A Minibinder for RsfS, Round by Round

The target is the bacterial ribosomal silencing factor RsfS.

Target sequence: MKRPPPQTARGLAQLCARIAWEKKADDIVVLHIGVIPNAPAEYFVIASCQTDTHLRAVAEAIEEATRQRGIRNPRREGWEAMQWVLLDYIDVVVHLFRPETRAYYRLERLWGDTPLLRLSEQSKRLYTVSASVPEQTSNAAGSLS

Starting binder sequence: MSSEELVEYFREFLETAKKTDLDPGLLVDIAYTVYQPIIAAGDEEALEELRELIREYLRYAIRWLAEHQ

Predicted starting complex, target first:
């Protein structure tokens, strides 16, 4: 094992988002859907890729980075068509979309009331952008009155 | 509807959609409307069953896209 694995689902989501950003994927967002009990995952990582070749390159880069850290290979879906590729790490699910497919399904809205995070281009860390429901786990809910 | 009834409704709807080759994009709102009441009820067994059905739905959607390009 060349590098230590992420200790948490959030750390894995952050790694996946960083790799997607490094490979020039667009509109990268992370949803903390695990705030919902028994959600299908803890985090969804969602990004757009302009071409089939680009989408494959991003997916392969994510898999290589996780493999180098001793994380088991994800379950793949959608690999042949490169319209919507899913990399399922159980606690973290990566969704890579062609832009038109992402706009049609609007997967994000299924969990629109969960915290949305983005990757800071400067620090490469995830930060919460919008917390529409304060009681949902946002640590920025410190505005107690 | 009870959480168990909502899970079975979604299962049957998903099975019917697969059989009739329905565009899964038309089902996103139905998935959401089933999921929200089960979350509100806090029914952990129903949520566990629904978790697997949602994964199956995503798989169907991805396959459907590959076949209808």
């Amino acid at each position: 094992m060349k590098r230590p694995p992420p200790q948490t689902a959030r750390g894995l989501a952050q790694l996946c988002a960083r790799i997607a950003w490094e490979k020039k994927a667009d509109d990268i967002v992370v949803l903390h859907i695990g705030v919902i009990p028994n959600a299908p995952a803890e985090y969804f990582v969602i990004a757009s890729c302009q071409t089939d070749t680009h989408l494959r390159a991003v997916a392969e880069a994510i898999e290589e980075a996780t493999r180098q850290r001793g994380i088991r290979n994800p379950r793949r879906e959608g690999w042949e068509a490169m319209q919507w590729v899913l990399l399922d790490y159980i606690d973290v699910v990566v969704h890579l979309f062609r832009p038109e497919t992402r706009a049609y399904y609007r997967l994000e809205r299924l969990w629109g009331d969960t915290p949305l995070l983005r990757l800071s281009e400067q620090s490469k860390r995830l930060y919460t952008v919008s917390a529409s429901v304060p009681e949902q786990t946002s640590n920025a809910a410190g505005s107690l009155s | 509807m009870s959480s168990e009834e909502l899970v079975e409704y979604f299962r049957e709807f998903l099975e019917t959609a697969k059989k009739t080759d329905l565009d899964p994009g038309l089902l996103v709102d139905i998935a959401y409307t089933v999921y929200q009441p089960i979350i509100a009820a806090g029914d952990e067994e129903a949520l566990e069953e629904l978790r697997e059905l949602i994964r199956e739905y995503l798989r169907y959607a991805i396959r459907w896209l590959a076949e209808h390009q």

Every structure and every binding outcome described here is computed by a model; none of it has been measured.

Round 1. The edit is L65Q, near the end of the binder's helix 3. The starting design has no settled placement on the target, so what L65 touches cannot be said. L65Q in the binder, when compared with the running best, is predicted to produce far tighter binding, and it is carried forward. The model now places the binder with Q65 against the target's T101 and hydrogen-bonded to its Y105. Leucine's side chain cannot form such a bond, which may contribute, but without a starting placement the contacts cannot settle the cause.

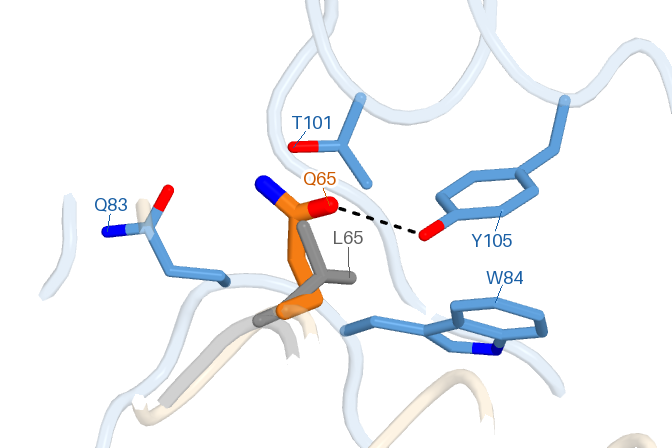
L65Q in close-up, with the old side chain in gray, the new one in orange and target residues Q83, W84, T101 and Y105 in blue. The close-ups each come from a single predicted structure, whose polar contacts are dashed; the description keeps to bonds found in a majority of the models.

Round 2. The edits are D29L/A61G. D29, on helix 2, forms a salt bridge with the target's R109, while A61, on helix 3, rests against W84 and Y105. D29L/A61G yields a binder that, compared to the running best, is predicted to grip the target far less firmly, so neither edit is kept. L29 only grazes R109, G61 keeps just a light touch on W84, and the binder's R59 loses its contact with the target's E77. Losing a charge partner for R109 is a likely cost, though the pair does not show how much each edit contributes.

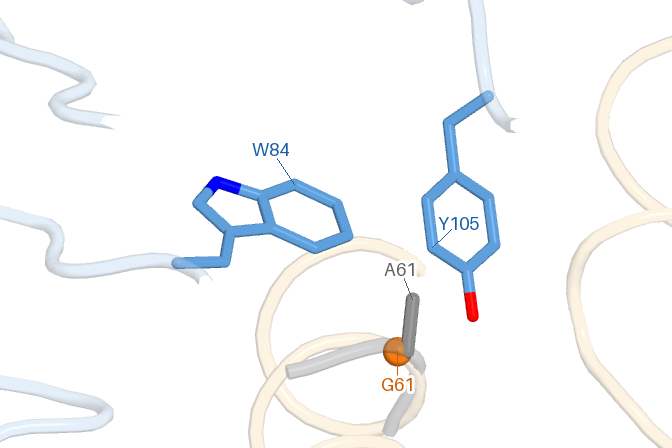
A61G in close-up, with target residues W84 and Y105.

Round 3. The edit is I62M, on helix 3. I62 lies against the target's E77, W84 and L86. If I62M is applied to the binder, binding is predicted to go down by a large margin, and the running best stands. The model no longer finds a reliable placement for the binder, so there are no new contacts to compare. Methionine is also hydrophobic, so loss of greasy character is not an obvious explanation, and the contacts leave the cause open.

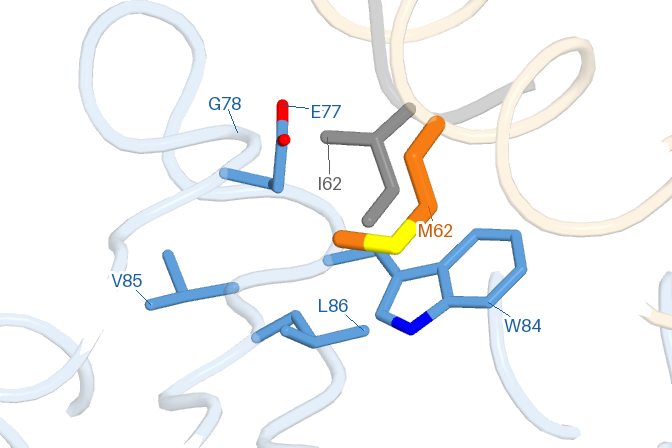
I62M in close-up, with target residues E77, G78, W84, V85 and L86.

Round 4. The edit is L58F, one turn before I62 on helix 3. L58 sits against the target's W84 and L107. L58F in the binder, when compared with the running best, is predicted to produce tighter binding, and F58 joins the running best. The phenylalanine keeps both contacts and adds F44, L86 and H95. Elsewhere, the binder's D29 gains a salt bridge with the target's R106. The likely reason is that a larger, aromatic side chain covers more of this largely hydrophobic, aromatic patch.

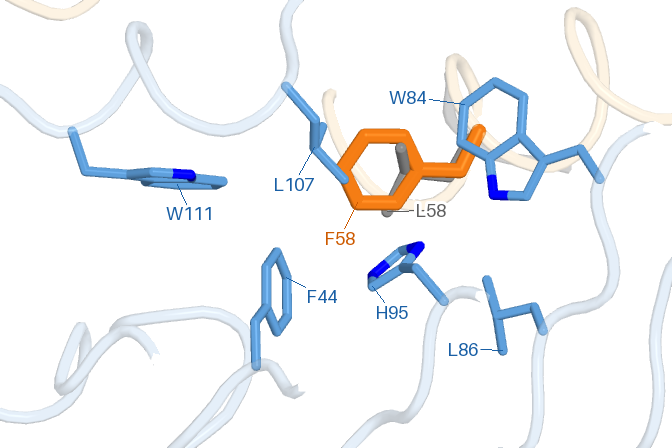
L58F in close-up, with target residues F44, W84, L86, H95, L107 and W111.

Round 5. The edits are F13K/R51H/Q65L. F13, on helix 1, has no steady contact with the target. R51, on helix 3, lies against N38, A39 and P40, and Q65 has the T101 and Y105 contacts described in round 1. F13K/R51H/Q65L yields a binder that, compared to the running best, is predicted to grip the target more firmly, and all three edits are carried forward. K13 still touches nothing steadily. H51 hydrogen-bonds to the backbone of N38 and stays against A39 and P40, while L65 rests on Q83, W84 and Y105. The binder's Y35 gains a hydrogen bond to W111, but I39 loses I36 and R55 loses a salt bridge with D88. With three edits together, the gain cannot be assigned to any one of them.

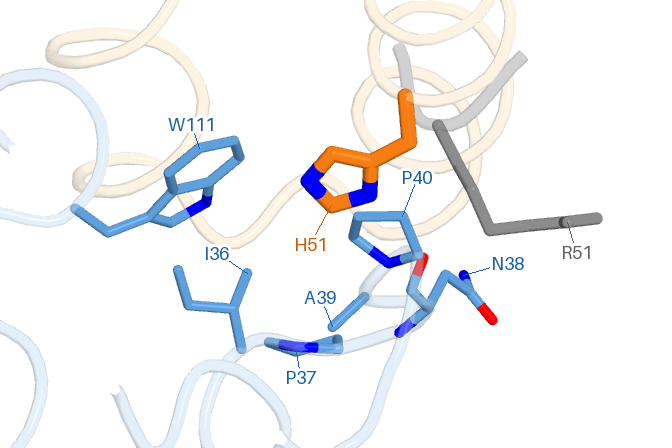
R51H in close-up, with target residues I36, P37, N38, A39, P40 and W111.

Round 6. The edits are H51E/R55E, one turn apart on helix 3. H51 has the N38, A39 and P40 contacts just described, and R55 leans on P40. If H51E/R55E is applied to the binder, binding is predicted to go down sharply, and both edits are dropped. E51 and E55 each touch P40, but the hydrogen bond to N38 and the contact with A39 are gone. The binder's I54 gains W111. A plausible reason is charge: the edits add acid to a stretch near the target's D88, which R55 paired with in an earlier model. The two effects are not separated.

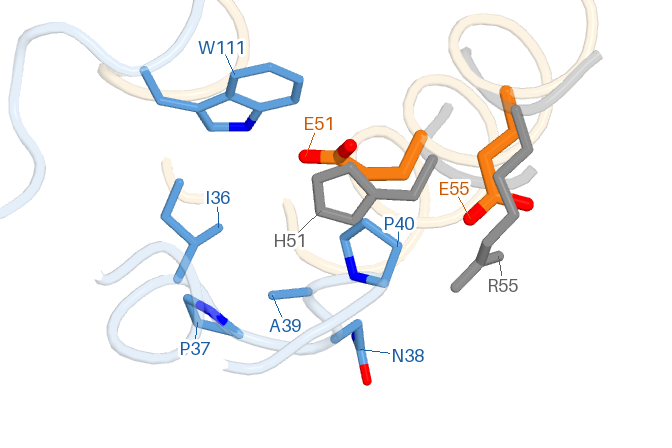
H51E/R55E in close-up, with target residues I36, P37, N38, A39, P40 and W111.

Round 7. The edit is Y35R, on helix 2. Y35 rests against the target's L110 and W111 and hydrogen-bonds to W111. Y35R in the binder, when compared with the running best, is predicted to produce about equivalent binding, so the running best keeps Y35. R35 stays against W111, hydrogen-bonds to the backbone of L110 and forms a salt bridge with D113. R55 regains its salt bridge with D88, but contacts around the target's P37 and N38 are lost, including the hydrogen bond from H51. New charged contacts may be offsetting what the tyrosine and its neighbors gave.

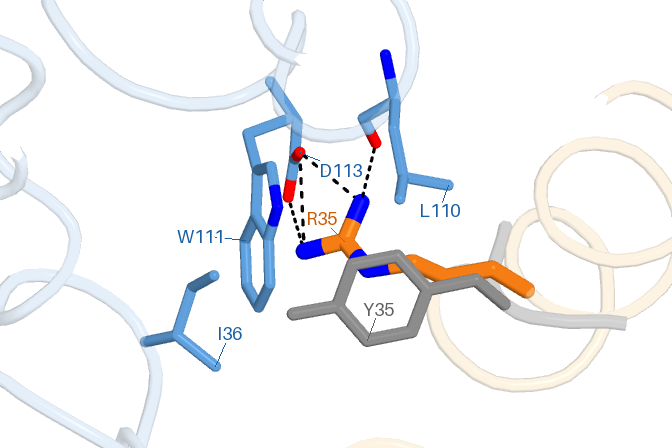
Y35R in close-up, with target residues I36, L110, W111 and D113.

Round 8. The edit is E48R, on helix 3. E48 lies against the target's N38. E48R yields a binder that, compared to the running best, is predicted to grip the target about as firmly, and E48 stays for now. R48 lies against N38 just as the glutamate did. N38 is polar but uncharged, so reversing the charge opposite it probably matters little.

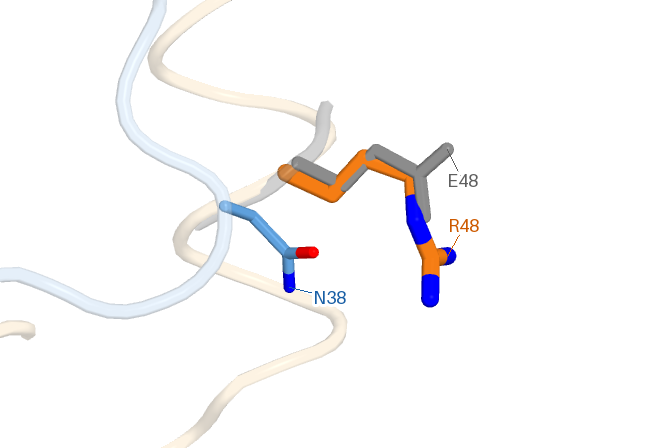
E48R in close-up, with target residue N38.

Round 9. The edit is D23H, in the loop before helix 2. D23 hydrogen-bonds to the target's Y104 and rests against it. If D23H is applied to the binder, binding is predicted to go down, and D23 is retained. H23 still rests against Y104, but the hydrogen bond is absent. Its loss is the likeliest reason the contacts offer.

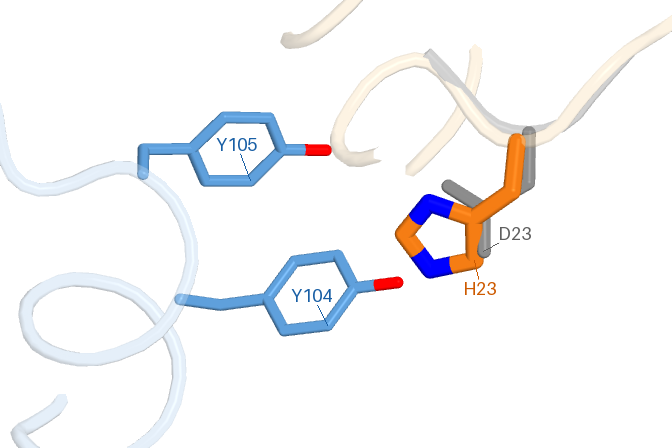
D23H in close-up, with target residues Y104 and Y105.

Round 10. The edits are P24V/H51T. P24, at the start of helix 2, sits against the target's Y105; H51 hydrogen-bonds to the backbone of N38 and touches A39 and P40. P24V/H51T in the binder, when compared with the running best, is predicted to produce looser binding, and neither edit is kept. V24 only brushes Y105. T51 keeps the hydrogen bond and P40 but loses A39. Nearby, V28 trades Y105 for L110, Y32 loses R109, D23 gains a hydrogen bond to Y105, and I39 gains I36. Reduced contact at both edited positions may explain the drop, but their shares are unknown.

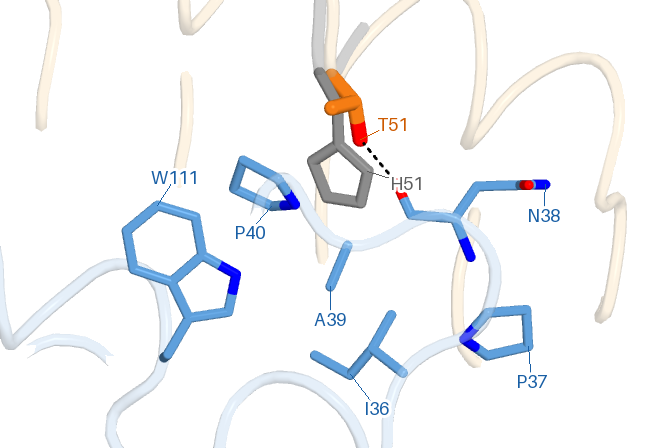
H51T in close-up, with target residues I36, P37, N38, A39, P40 and W111.

Round 11. The edit is Q36W, on helix 2. Q36 makes only slight contact with the target's L110 and D113. Q36W yields a binder that, compared to the running best, is predicted to grip the target less firmly, so Q36 remains. Yet W36 rests against L110, W111 and D113, a larger set of contacts than before. The contacts therefore do not explain the loss; they show only that added aromatic surface is not automatically useful.

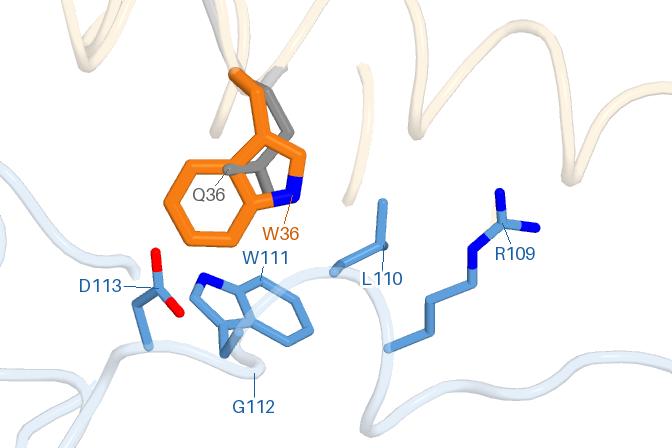
Q36W in close-up, with target residues R109, L110, W111, G112 and D113.

Round 12. The edit is P24K, again at the start of helix 2. P24 lies against the target's Y105. If P24K is applied to the binder, binding is predicted to go down, and the proline stays. K24 touches both Y104 and Y105, and its backbone hydrogen-bonds to Y104, as does the backbone of G25. Against that, D23 no longer rests on Y104, L47 loses I36 and H51 loses A39. The local gains do not account for the result, though the scattered losses may contribute.

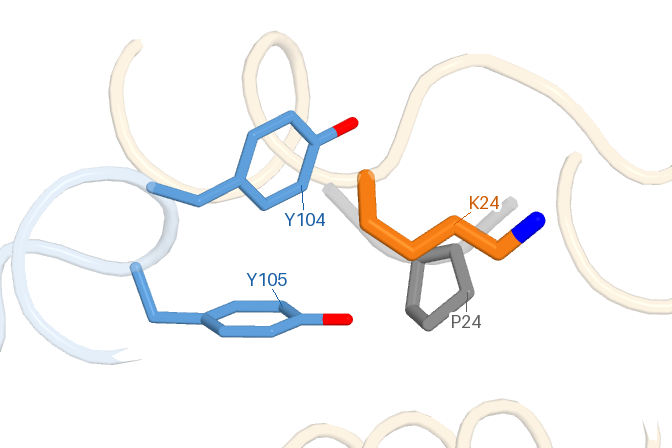
P24K in close-up, with target residues Y104 and Y105.

Round 13. The edits are E48R/Y57W, both on helix 3. E48 lies against the target's N38, and Y57 only skims Y105. E48R/Y57W in the binder, when compared with the running best, is predicted to produce tighter binding, and both edits are carried forward. R48 keeps N38, while W57 now rests fully against Y105. P24 gives up Y105, H51 gives up A39 and F58 gives up F44. Since E48R alone made little difference in round 8, Y57W probably supplies most of the gain, plausibly through tryptophan's larger aromatic surface. A joint effect is not excluded.

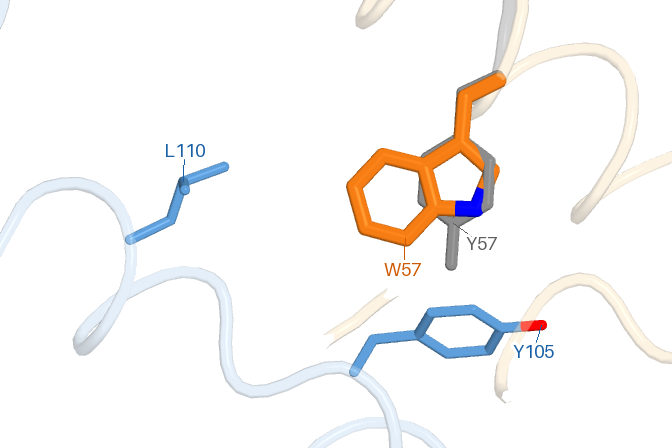
Y57W in close-up, with target residues Y105 and L110.

Round 14. The edits are V28Q/E44Y/W57I. V28, on helix 2, and W57, on helix 3, both rest against the target's Y105. E44, on helix 3, touches P37, and its backbone hydrogen-bonds to N38. V28Q/E44Y/W57I yields a binder that, compared to the running best, is predicted to grip the target far less firmly, and all three edits are dropped. Q28 touches Y105 and R106 and hydrogen-bonds to the backbone of both. Y44 keeps both of E44's contacts, but I57 reaches nothing steadily. Losing the aromatic contact at 57 is a plausible cost, though the trio does not isolate it.

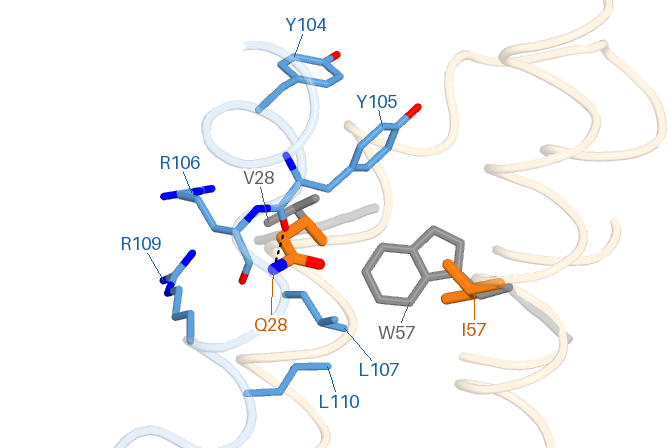
V28Q/W57I in close-up, with target residues Y104, Y105, R106, L107, R109 and L110.

Round 15. The edits are F58I/A61G, on helix 3. F58 sits among the target's W84, H95, L107 and W111, and A61 rests against W84 and Y105. If F58I/A61G is applied to the binder, binding is predicted to go down, and the running best is unchanged. I58 keeps W84 and L107 but loses H95 and W111; G61 only grazes Y105, and W57 loses that tyrosine too. Smaller side chains at both positions probably leave less hydrophobic contact, with the shares unresolved.

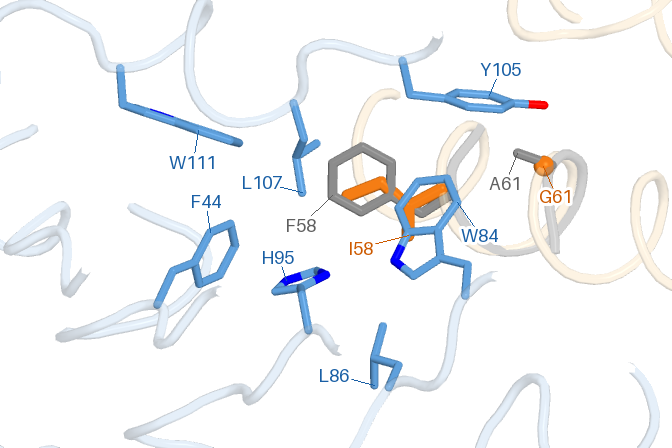
F58I/A61G in close-up, with target residues F44, W84, L86, H95, Y105, L107 and W111.

Round 16. The edit is A61Y, on helix 3. A61 rests against the target's W84 and Y105. A61Y in the binder, when compared with the running best, is predicted to produce far looser binding, so the alanine stays. Y61 touches the same two residues, so the contact list alone does not explain the fall. Size is a reasonable suspicion: tyrosine is much bulkier than alanine and may not fit comfortably here.

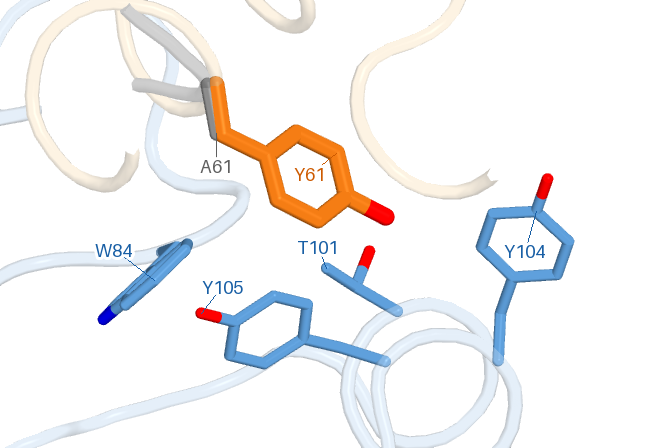
A61Y in close-up, with target residues W84, T101, Y104 and Y105.

Round 17. The edit is E44R, on helix 3. E44 touches the target's P37, and its backbone hydrogen-bonds to N38. E44R yields a binder that, compared to the running best, is predicted to grip the target about as firmly, and E44 is retained. R44 keeps both contacts. Because the hydrogen bond comes from the backbone, it does not depend directly on the side chain's charge, which may be why the swap matters little.

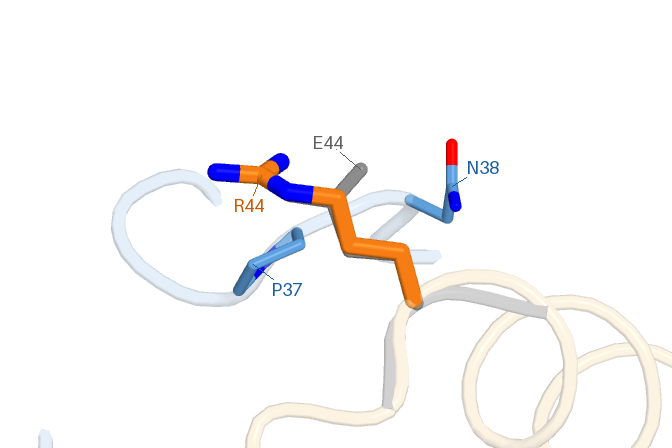
E44R in close-up, with target residues P37 and N38.

The overall best is the round 13 design. It differs from the start by F13K, E48R, R51H, Y57W and L58F, with leucine back at position 65, and is predicted to bind far better than the start.

Final binder sequence: MSSEELVEYFREKLETAKKTDLDPGLLVDIAYTVYQPIIAAGDEEALRELHELIREWFRYAIRWLAEHQ

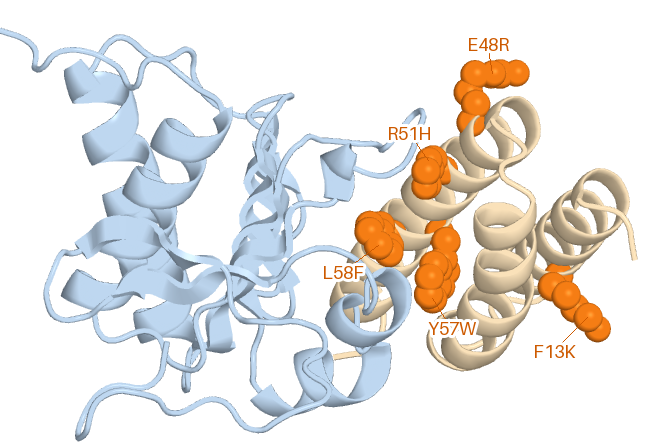
The whole final complex, with the target in pale blue, the binder in pale orange and the side chains that differ from the start as orange spheres.

What does this target want from a binder? The predictions favor a helix 3 that presents hydrophobic side chains to the target's W84, L86, Y105 and L107. Position 58 favors phenylalanine over leucine, and position 62 favors isoleucine over methionine. Position 57 appears to favor tryptophan against Y105, although that edit gained only alongside E48R. Position 61 favors alanine: tyrosine is predicted to be much worse, and glycine appears only in losing combinations. Position 65 is less settled, since both glutamine and leucine have featured in gains.

Around this core, the predictions favor acids facing the target's Y104, R106 and R109. D23 does better than histidine, and D29 forms salt bridges with both arginines, although its replacement was tested only in a pair. Proline at 24 is favored over lysine, and valine there also lost in a pair. At the other edge, H51 bonds to the backbone of N38 and R55 pairs with D88; acids at both positions together are best avoided.

Some positions are forgiving. E44R, E48R and Y35R each change little on their own. Bulk is no cure-all, as Q36W and A61Y show: the predictions favor large aromatics at 57 and 58, a small residue at 61, and attention to fit as well as to the number of contacts.